Student: The target is PhoU, a phosphate-specific transport system accessory protein from Pseudomonadota: MAQSHTAKAFDQELERLTNSICAMGDFAGKQFTDAVHALLHGDETLAFRVIDQDRQLDAMRRDLLASAALVIARRQPIASDLNEVLGDFKVVENLERIGDLAKNIAKRATAITSAAFPDDLVQSLVKLSSIASEQLRRALATFAAPNAEEAMAVRQHDEAIDRLHTEVFRELVSRMSTDQSQVVGYVHLLFSAKNIERIGDHATHIAEAAYWKATGHEPESERGRTDESSTFSGS

The starting binder is a nanobody: QLQLVESGGGLVQAGGSMRLSCAASRNFDLNYIGWHRQAPGKQRELVAKIYYGYIYYADSVKGRFTISRDNTKNTVYLQMNSLKVEDTAVYYCAASPSVFGDEYWGQGTQVTVSS

Computed backbone of the complex, before any changes:
């Protein structure tokens, strides 16, 4: 009788944590897409809004981490229940990192006073950000309804982000050598493209946390290595 | 001591609109405030919430329902458009200072959507 009531209350607490973490995830995704839009279209007002709204994401992080700790303190969960709450900590931290990276993209948008980038470059960055945004959406879905197979599929999809990032990196470097008037702008896009790739990495970590929550095991630590930007020698 | 009072429920024809209000008995710094509903024989479910300023909607109501807050009146609203028979439920306003802070619940208001 008492254990049944305690188990129901605990399940409700876990569900409330999950739903609130998903709200944080939706907000982080919006911050990311708004940051990229501000960057590519020179929308300084939107960029400042993204920077300012990061305070709300920080507040969500603090509330959710404290709440997850309180659940552990009150319920003393074991085995799979503990894994679920520990997964919550991992997801919240990765979402905060995504928000921080989005804020940094928005900061670079405020440093760029012109949005006159070539259309094909803009479309490549839009495509890169769209793939990373979809990665985040899928990762959050696997967190909300744990599915080991889908979590691994999300992890494998990170290779597409890495490959496109490498293509964007090489295009930007090429344009710097042929269009010196825009070098500062291209540098900001270069750093922002790396931040987008790192957002994809954090989305993959969320999927790995969902995998761990579902199975009690970490996936293989090695992901595909198709991002060659860090090894580029400028040839 | 904080009390939440829902109003605005009643009978409405399918496709119609209705606005629910939730009045708080005093000003309250609330980081989690929202609307839930419970249809006959079903578990209570979240409909919409404002969480640290972020607005979230259940998939079943996205595009049809709008949550808003008027701090000058200590009131939260739920505007319900394009109502369907399956929206029939008792609607509850709820608030708390955090995800696991104390929850304050209203007594509920009945919404009935007729075909």
């Amino acid at each position: 009788m008492a254990q049944s009531h305690t188990a129901k209350a605990f399940d409700q607490e876990l569900e409330r944590l999950t739903n609130s973490i998903c709200a944080m995830g939706d907000f982080a995704g919006k911050q990311f897409t708004d940051a990229v839009h501000a960057l590519l279209h020179g929308d300084e007002t939107l960029a400042f809004r993204v920077i300012d709204q990061d305070r709300q994401l920080d507040a969500m992080r603090r509330d959710l981490l404290a709440s997850a700790a309180l659940v552990i303190a009150r319920r003393q969960p074991i085995a799979s229940d503990l894994n679920e709450v520990l997964g919550d900590f991992k997801v919240v931290e990765n979402l905060e990192r995504i928000g921080d990276l989005a804020k940094n993209i928005a900061k670079r948008a405020t440093a760029i006073t012109s949005a006159a980038f070539p259309d094909d470059l803009v479309q490549s960055l839009v495509k890169l950000s769209s793939i990373a945004s979809e990665q985040l959406r899928r990762a959050l879905a696997t967190f909300a309804a744990p599915n080991a197979e889908e979590a691994m599929a999300v992890r494998q999809h990170d290779e597409a982000i890495d490959r496109l990032h490498t293509e964007v990196f090489r295009e930007l470097v090429s344009r710097m050598s042929t269009d010196q008037s825009q070098v500062v702008g291209y540098v900001h896009l270069l750093f922002s493209a790396k931040n987008i790739e790192r957002i994809g990495d954090h989305a993959t970590h969320i999927a790995e946390a969902a995998y761990w929550k579902a199975t009690g095991h970490e996936p293989e630590s090695e992901r595909g290595r198709t991002d060659e930007s860090s090894t580029f020698s400028g040839s | 001591q904080l009390q939440l009072v829902e109003s605005g429920g009643g009978l409405v024809q399918a496709g119609g609109s209705m606005r629910l209000s939730c009045a708080a008995s005093r000003n309250f710094d609330l980081n989690y405030i929202g609307w839930h509903r419970q249809a006959p024989g079903k578990q209570r479910e979240l409909v919409a919430k404002i969480y640290y300023g972020y607005i979230y909607y259940a998939d079943s109501v996205k595009g049809r329902f709008t949550i808003s807050r008027d701090n000058t009146k200590n009131t939260v609203y739920l505007q319900m458009n394009s109502l369907k028979v399956e929206d029939t439920a008792v609607y509850y306003c709820a608030a708390s200072p955090s995800v696991f802070g104390d929850e304050y619940w209203g007594q509920g208001t009945q919404v009935t959507v007729s075909s």

Where do they meet?

Tutor: On a helical surface of PhoU. Numbering is sequential along each chain, without an antibody scheme. In the binder's CDR2 loop, Tyr51, Tyr52 and Tyr54 gather around target Met60, while Lys49 hydrogen-bonds to target Ser20. In CDR3, Val99 lies against target Arg16 and Asp63, and Phe100 covers a patch including target Leu17 and Val71. Binder Tyr32 and Glu103 also meet Arg16. All structures and changes in binding here are predictions, not measurements.

Student: What does the binder mutation Tyr54Lys do?

Tutor: It is predicted to bind worse than the start, our initial baseline. Tyr54 rests against target Ala23, Asp26, Phe27 and Met60. The variant has no reliable pose, but a flexible, charged chain probably suits this largely nonpolar patch less than a ring does.

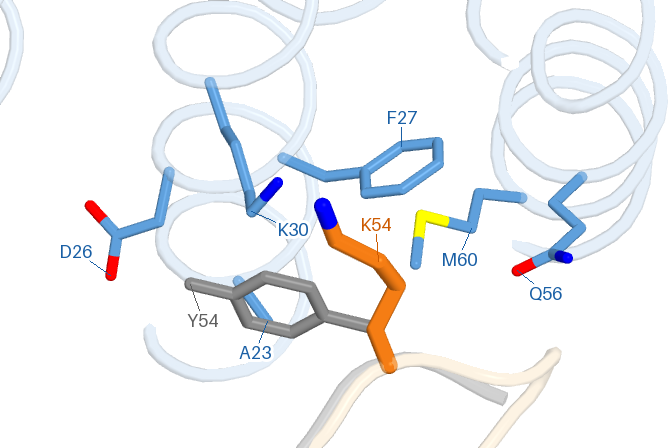
Tyr54Lys laid onto the baseline pose near target Asp26 and Phe27, with the old side chain gray, the new one orange and target residues blue. These views use one predicted model apiece and draw its polar contacts as dashes; the description keeps to bonds found in a majority of the models.

Student: And an uncharged replacement, Tyr54Asn?

Tutor: That also ranks worse. Its placement is uncertain, though small, polar asparagine presumably cannot cover target Ala23 and Phe27 as tyrosine does.

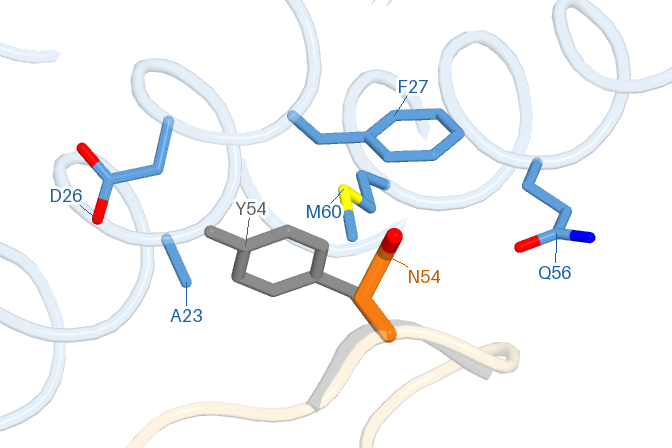
Tyr54Asn overlaid on the baseline pose beside target Ala23, Phe27 and Met60.

Student: What about Val99Ile in CDR3?

Tutor: Predicted binding is weaker. Val99 touches target Arg16 and Asp63 and hydrogen-bonds to both through its backbone. An extra carbon might disturb that fit, but there is no dependable pose to show it.

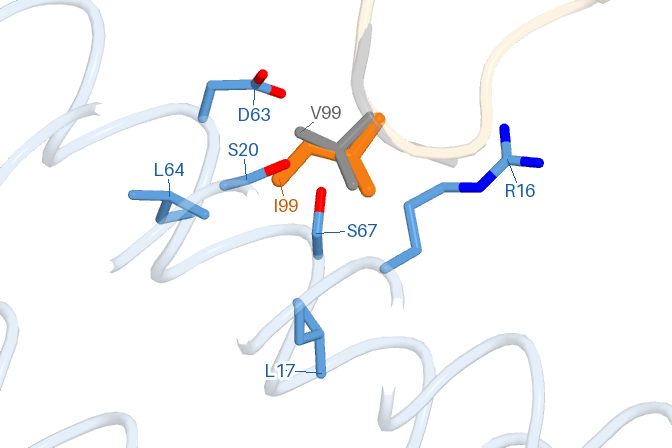
Val99Ile with target Arg16, Ser20 and Asp63.

Student: How does Ser96Ala fare?

Tutor: It is predicted to bind far better and becomes the baseline. In CDR3, Ser96 only grazes target Arg16, and alanine makes no lasting target contact. Elsewhere, binder Leu46 now touches target Asn19, Lys49 hydrogen-bonds to that same residue, and binder Tyr56 meets target Cys22. The benefit seems indirect: removing the hydroxyl may change how the loop sits.

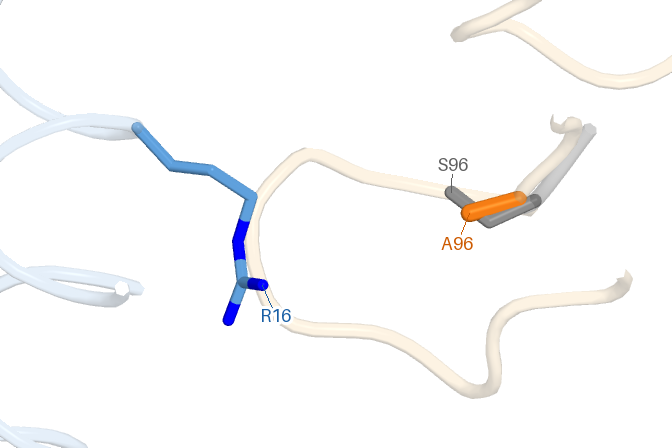
Ser96Ala near target Arg16.

Student: With Ala96 in place, what does Phe100Leu do?

Tutor: It is expected to hurt. In this baseline, the CDR3 ring lies against target Glu13, Ser67 and Val71. Leucine keeps the first two but exchanges Val71 for Arg16, and among other shifts, binder Lys49 loses its bond to target Asn19. Reduced nonpolar coverage may contribute.

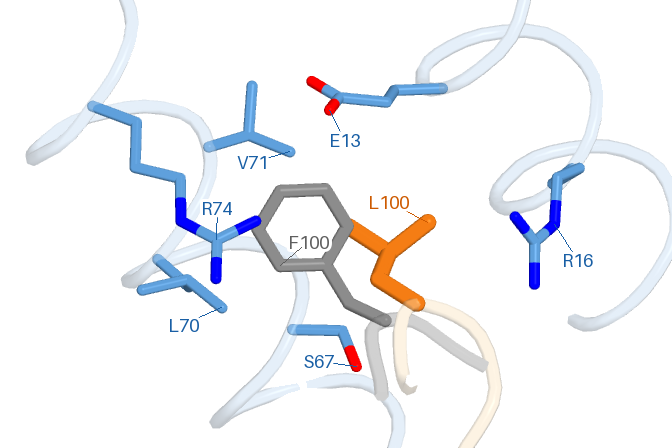
Phe100Leu among target Glu13, Arg16, Ser67 and Val71.

Student: And Lys49Arg + Phe100Leu?

Tutor: The pair ranks better, so both join Ala96 in the baseline. Lys49's hydrogen bonds to target Asn19 and Ser20 disappear, and arginine finds no steady partner on PhoU. Leu100 touches target Glu13, Leu17 and Ser67. Binder Gly53 and Tyr54 gain hydrogen bonds to target Gln56 and Asp26 respectively, although some packing goes, including Tyr54's against target Met60.

Since Phe100Leu alone ranks worse, Arg49 appears to make the difference alongside leucine. Its own contacts don't explain why, and its effect alone is unknown.

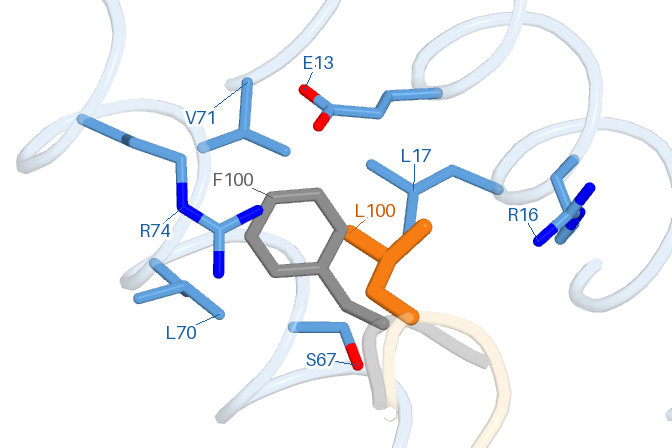
The pair's Phe100Leu mutation, with target Glu13, Leu17 and Ser67.

Student: What happens with Gly53Leu + Val99Lys?

Tutor: A large predicted loss, with no trustworthy pose. In the baseline, Gly53's backbone bonds to target Gln56, while Val99 fits against target Arg16 and Ser20. Leucine might strain CDR2, and lysine brings positive charge near Arg16, but this trial cannot separate them.

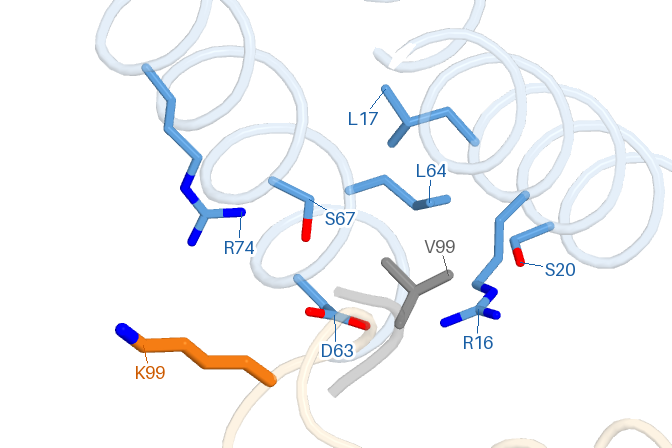
The pair's Val99Lys mutation laid onto the baseline pose near target Arg16 and Asp63.

Student: How about Leu100Gln?

Tutor: It is predicted to bind worse. Glutamine keeps leucine's partners, reaches target Val71 and hydrogen-bonds to the backbone of target Glu13, while its own backbone bonds to target Ser67 and Arg74. Those additions may not repay the cost of taking a polar amide out of water.

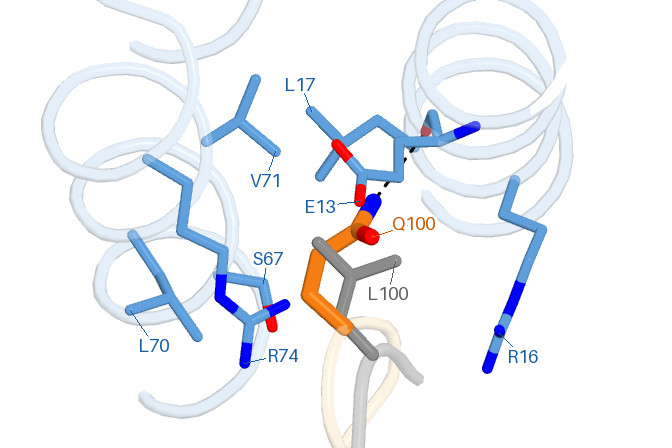
Leu100Gln with target Glu13, Ser67, Val71 and Arg74.

Student: What comes of Tyr52Lys + Ser98Lys?

Tutor: Predicted binding is far weaker. Tyr52 spreads over target Ala59, Met60 and Asp63, whereas Ser98 in CDR3 just brushes Asp63. The variant cannot be placed reliably. Losing the ring is a plausible cause, but either lysine could be responsible.

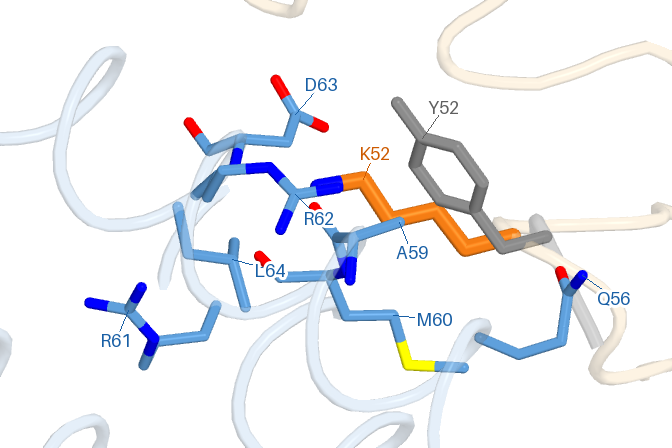
The pair's Tyr52Lys mutation overlaid on the baseline pose by target Ala59, Met60 and Asp63.

Student: And Val99Ile + Leu100Val, both nonpolar swaps?

Tutor: Together they rank far worse. Ile99 touches more of the target, including Leu64 and Ser67, but its backbone bond moves from target Asp63 to Arg16. Val100 leaves target Leu17 for Leu70 and Val71. In CDR2, Tyr51's packing against Asp63 and Gly53's bond to target Gln56 disappear. Reshaping CDR3 may therefore unsettle the neighbouring loop.

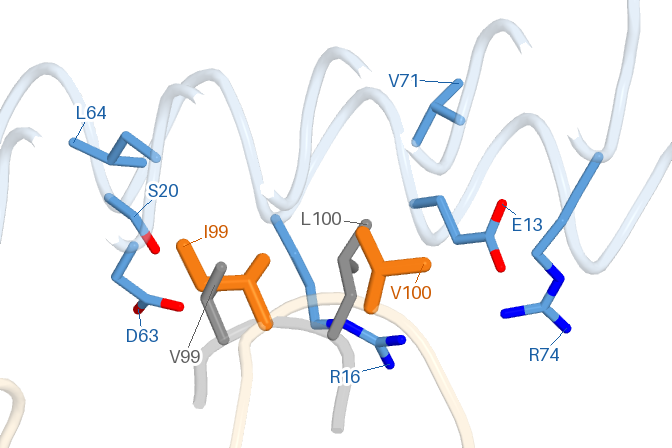
Val99Ile + Leu100Val with target Glu13, Arg16, Asp63 and Val71.

Student: What does Tyr32Thr + Tyr52Thr do?

Tutor: It is expected to hurt greatly, and the pose is unresolved. Tyr32 in CDR1 normally leans on target Arg16, and Tyr52 covers the surface around target Met60. Threonine probably lacks the reach of these rings, though each mutation's share is unknown.

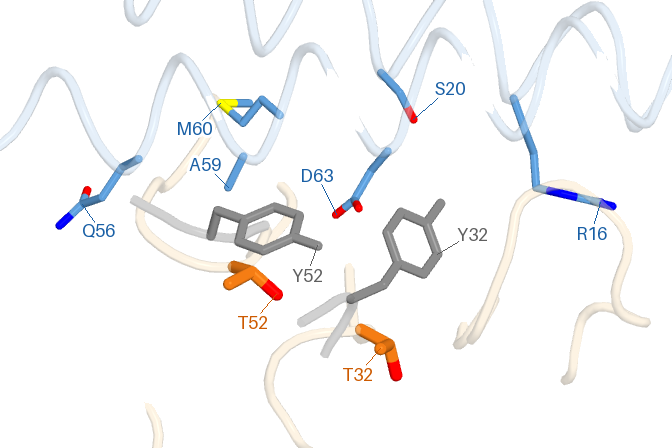
Tyr32Thr + Tyr52Thr with target Arg16, Ala59 and Met60.

Student: What about Gly53Arg?

Tutor: It is predicted to bind far worse. Without a credible pose, the fate of the backbone bond to target Gln56 is unclear. Glycine takes little room and permits unusual backbone angles, so arginine may crowd the site or distort CDR2.

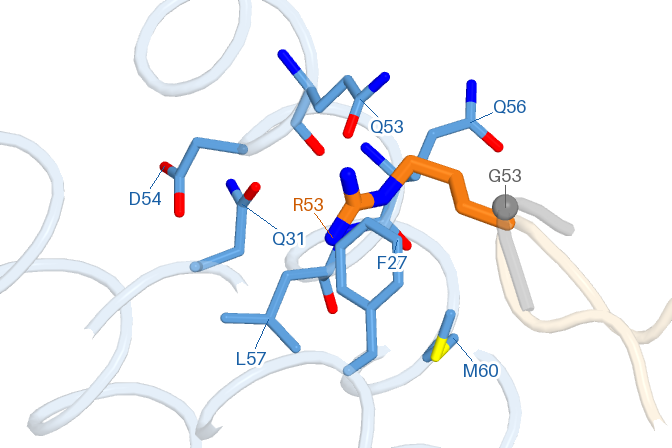
Gly53Arg laid onto the baseline pose near target Phe27, Gln56 and Met60.

Student: How does Tyr51Leu compare?

Tutor: It ranks far worse. Tyr51 contacts target Ser20, Met60 and Asp63 and hydrogen-bonds to that aspartate. Leucine retains only Met60. Binder Tyr52 picks up a bond to Asp63, but Tyr32 loses target Arg16 and Gly53 loses its bond to target Gln56. Nonpolar bulk alone seems insufficient here.

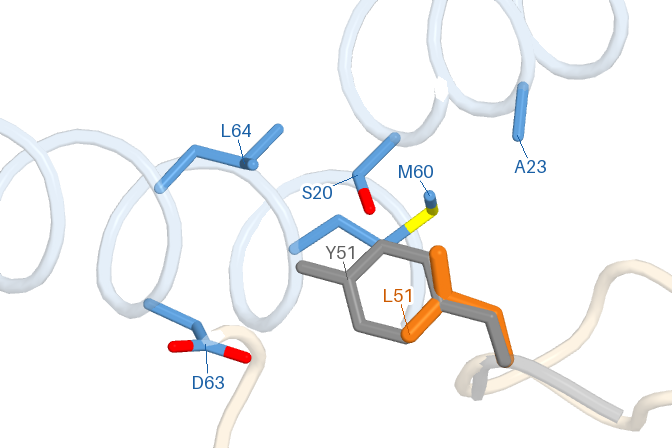
Tyr51Leu with target Ser20, Met60 and Asp63.

Student: And a polar residue there, Tyr51Asn?

Tutor: That is a large predicted loss too, with no settled pose. Asparagine can form hydrogen bonds but is much shorter. Both replacements suggest that this position benefits from tyrosine's combination of a broad ring and a far-reaching hydroxyl.

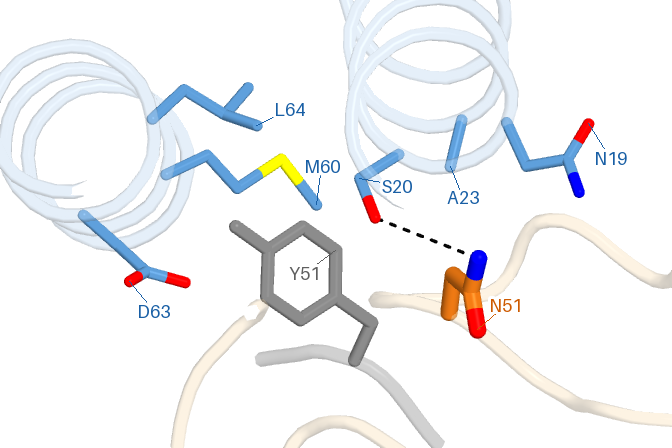
Tyr51Asn beside target Ser20, Met60 and Asp63.

Student: What about Tyr52Asn + Val99Lys?

Tutor: Predicted binding is much weaker, and the new contacts are uncertain. The pair removes the ring over target Ala59 and Met60 and puts a positive charge near target Arg16. Either could matter, since neither mutation appears alone.

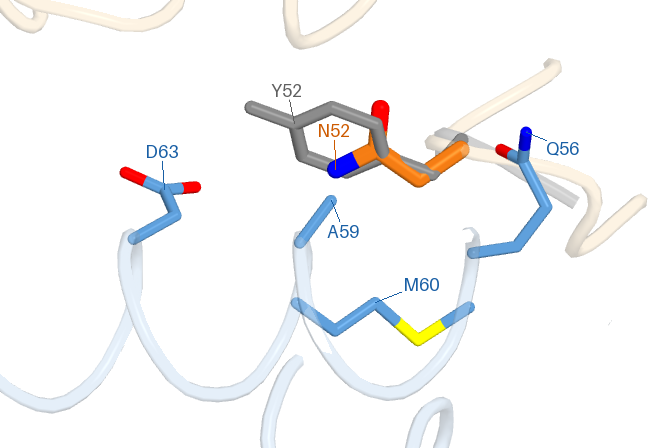
The pair's Tyr52Asn mutation overlaid on the baseline pose near target Ala59, Met60 and Asp63.

Student: How does Gly53Glu fare?

Tutor: It ranks worse. Glutamate rests against target Gln56, but the backbone hydrogen bond is gone, as is binder Tyr51's packing against target Asp63. A salt bridge gained between binder Glu103 and target Arg16 apparently doesn't compensate. With both charges disfavored at position 53, the likely difficulty is accommodating a side chain.

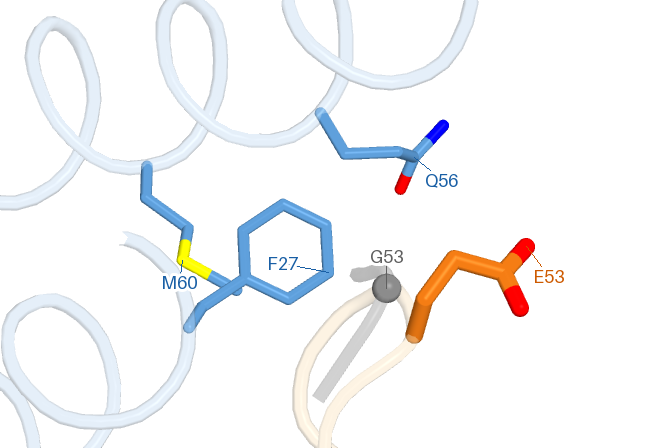
Gly53Glu with target Phe27, Gln56 and Met60.

Student: And Tyr54Ile + Val99Ile?

Tutor: This variant is predicted to bind far worse. Ile54 keeps target Ala23 and Phe27 but loses both packing and hydrogen bonding with Asp26. Ile99's backbone bond again switches from target Asp63 to Arg16, and it reaches target Leu17, which binder Leu100 gives up. Both mutations may contribute.

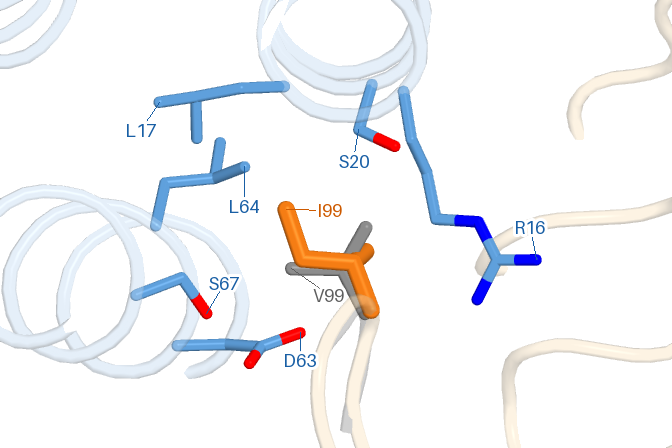
The pair's Val99Ile mutation, with target Arg16, Leu17, Ser20 and Asp63.

Student: Which design ranks best overall?

Tutor: The one carrying Lys49Arg + Ser96Ala + Phe100Leu. It is predicted to bind far better than the start, with moderate confidence in its modelled interface.

Its sequence is: QLQLVESGGGLVQAGGSMRLSCAASRNFDLNYIGWHRQAPGKQRELVARIYYGYIYYADSVKGRFTISRDNTKNTVYLQMNSLKVEDTAVYYCAAAPSVLGDEYWGQGTQVTVSS

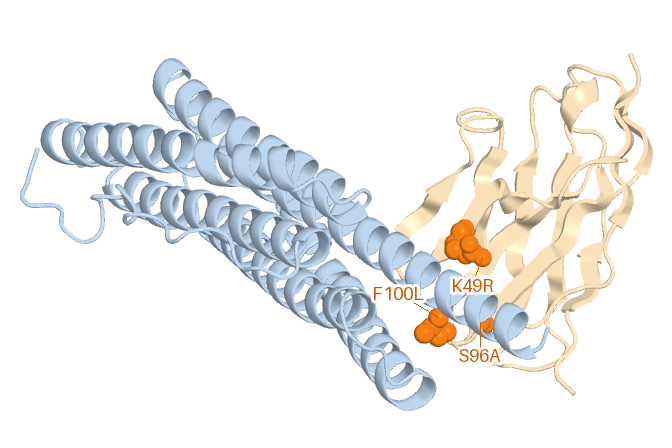
The final complex, with PhoU pale blue, the binder pale orange and the side chains from Lys49Arg + Ser96Ala + Phe100Leu as orange spheres.

Student: So what does this target want from a binder?

Tutor: The predictions favor an aromatic CDR2, with rings for packing and hydroxyls for the target's aspartates. Tyr51 covers target Met60 and bonds to Asp63, while Tyr54 covers target Ala23 and Phe27 and bonds to Asp26. Glycine is preferred at binder position 53, where the backbone meets target Gln56. Binder Tyr52 and Tyr32 also look worth keeping, though that evidence comes only from paired mutations.

In CDR3, they favor nonpolar side chains of particular shapes: alanine at 96, apparently acting indirectly; valine at 99, beside target Arg16 and Ser20; and leucine at 100, against target Leu17, provided binder Arg49 accompanies it.

They disfavor replacing those interface tyrosines, adding bulk at 53 or 99, and putting polar glutamine at 100. Extra contacts alone are a poor guide, since a side chain can touch more of PhoU while predicted binding weakens.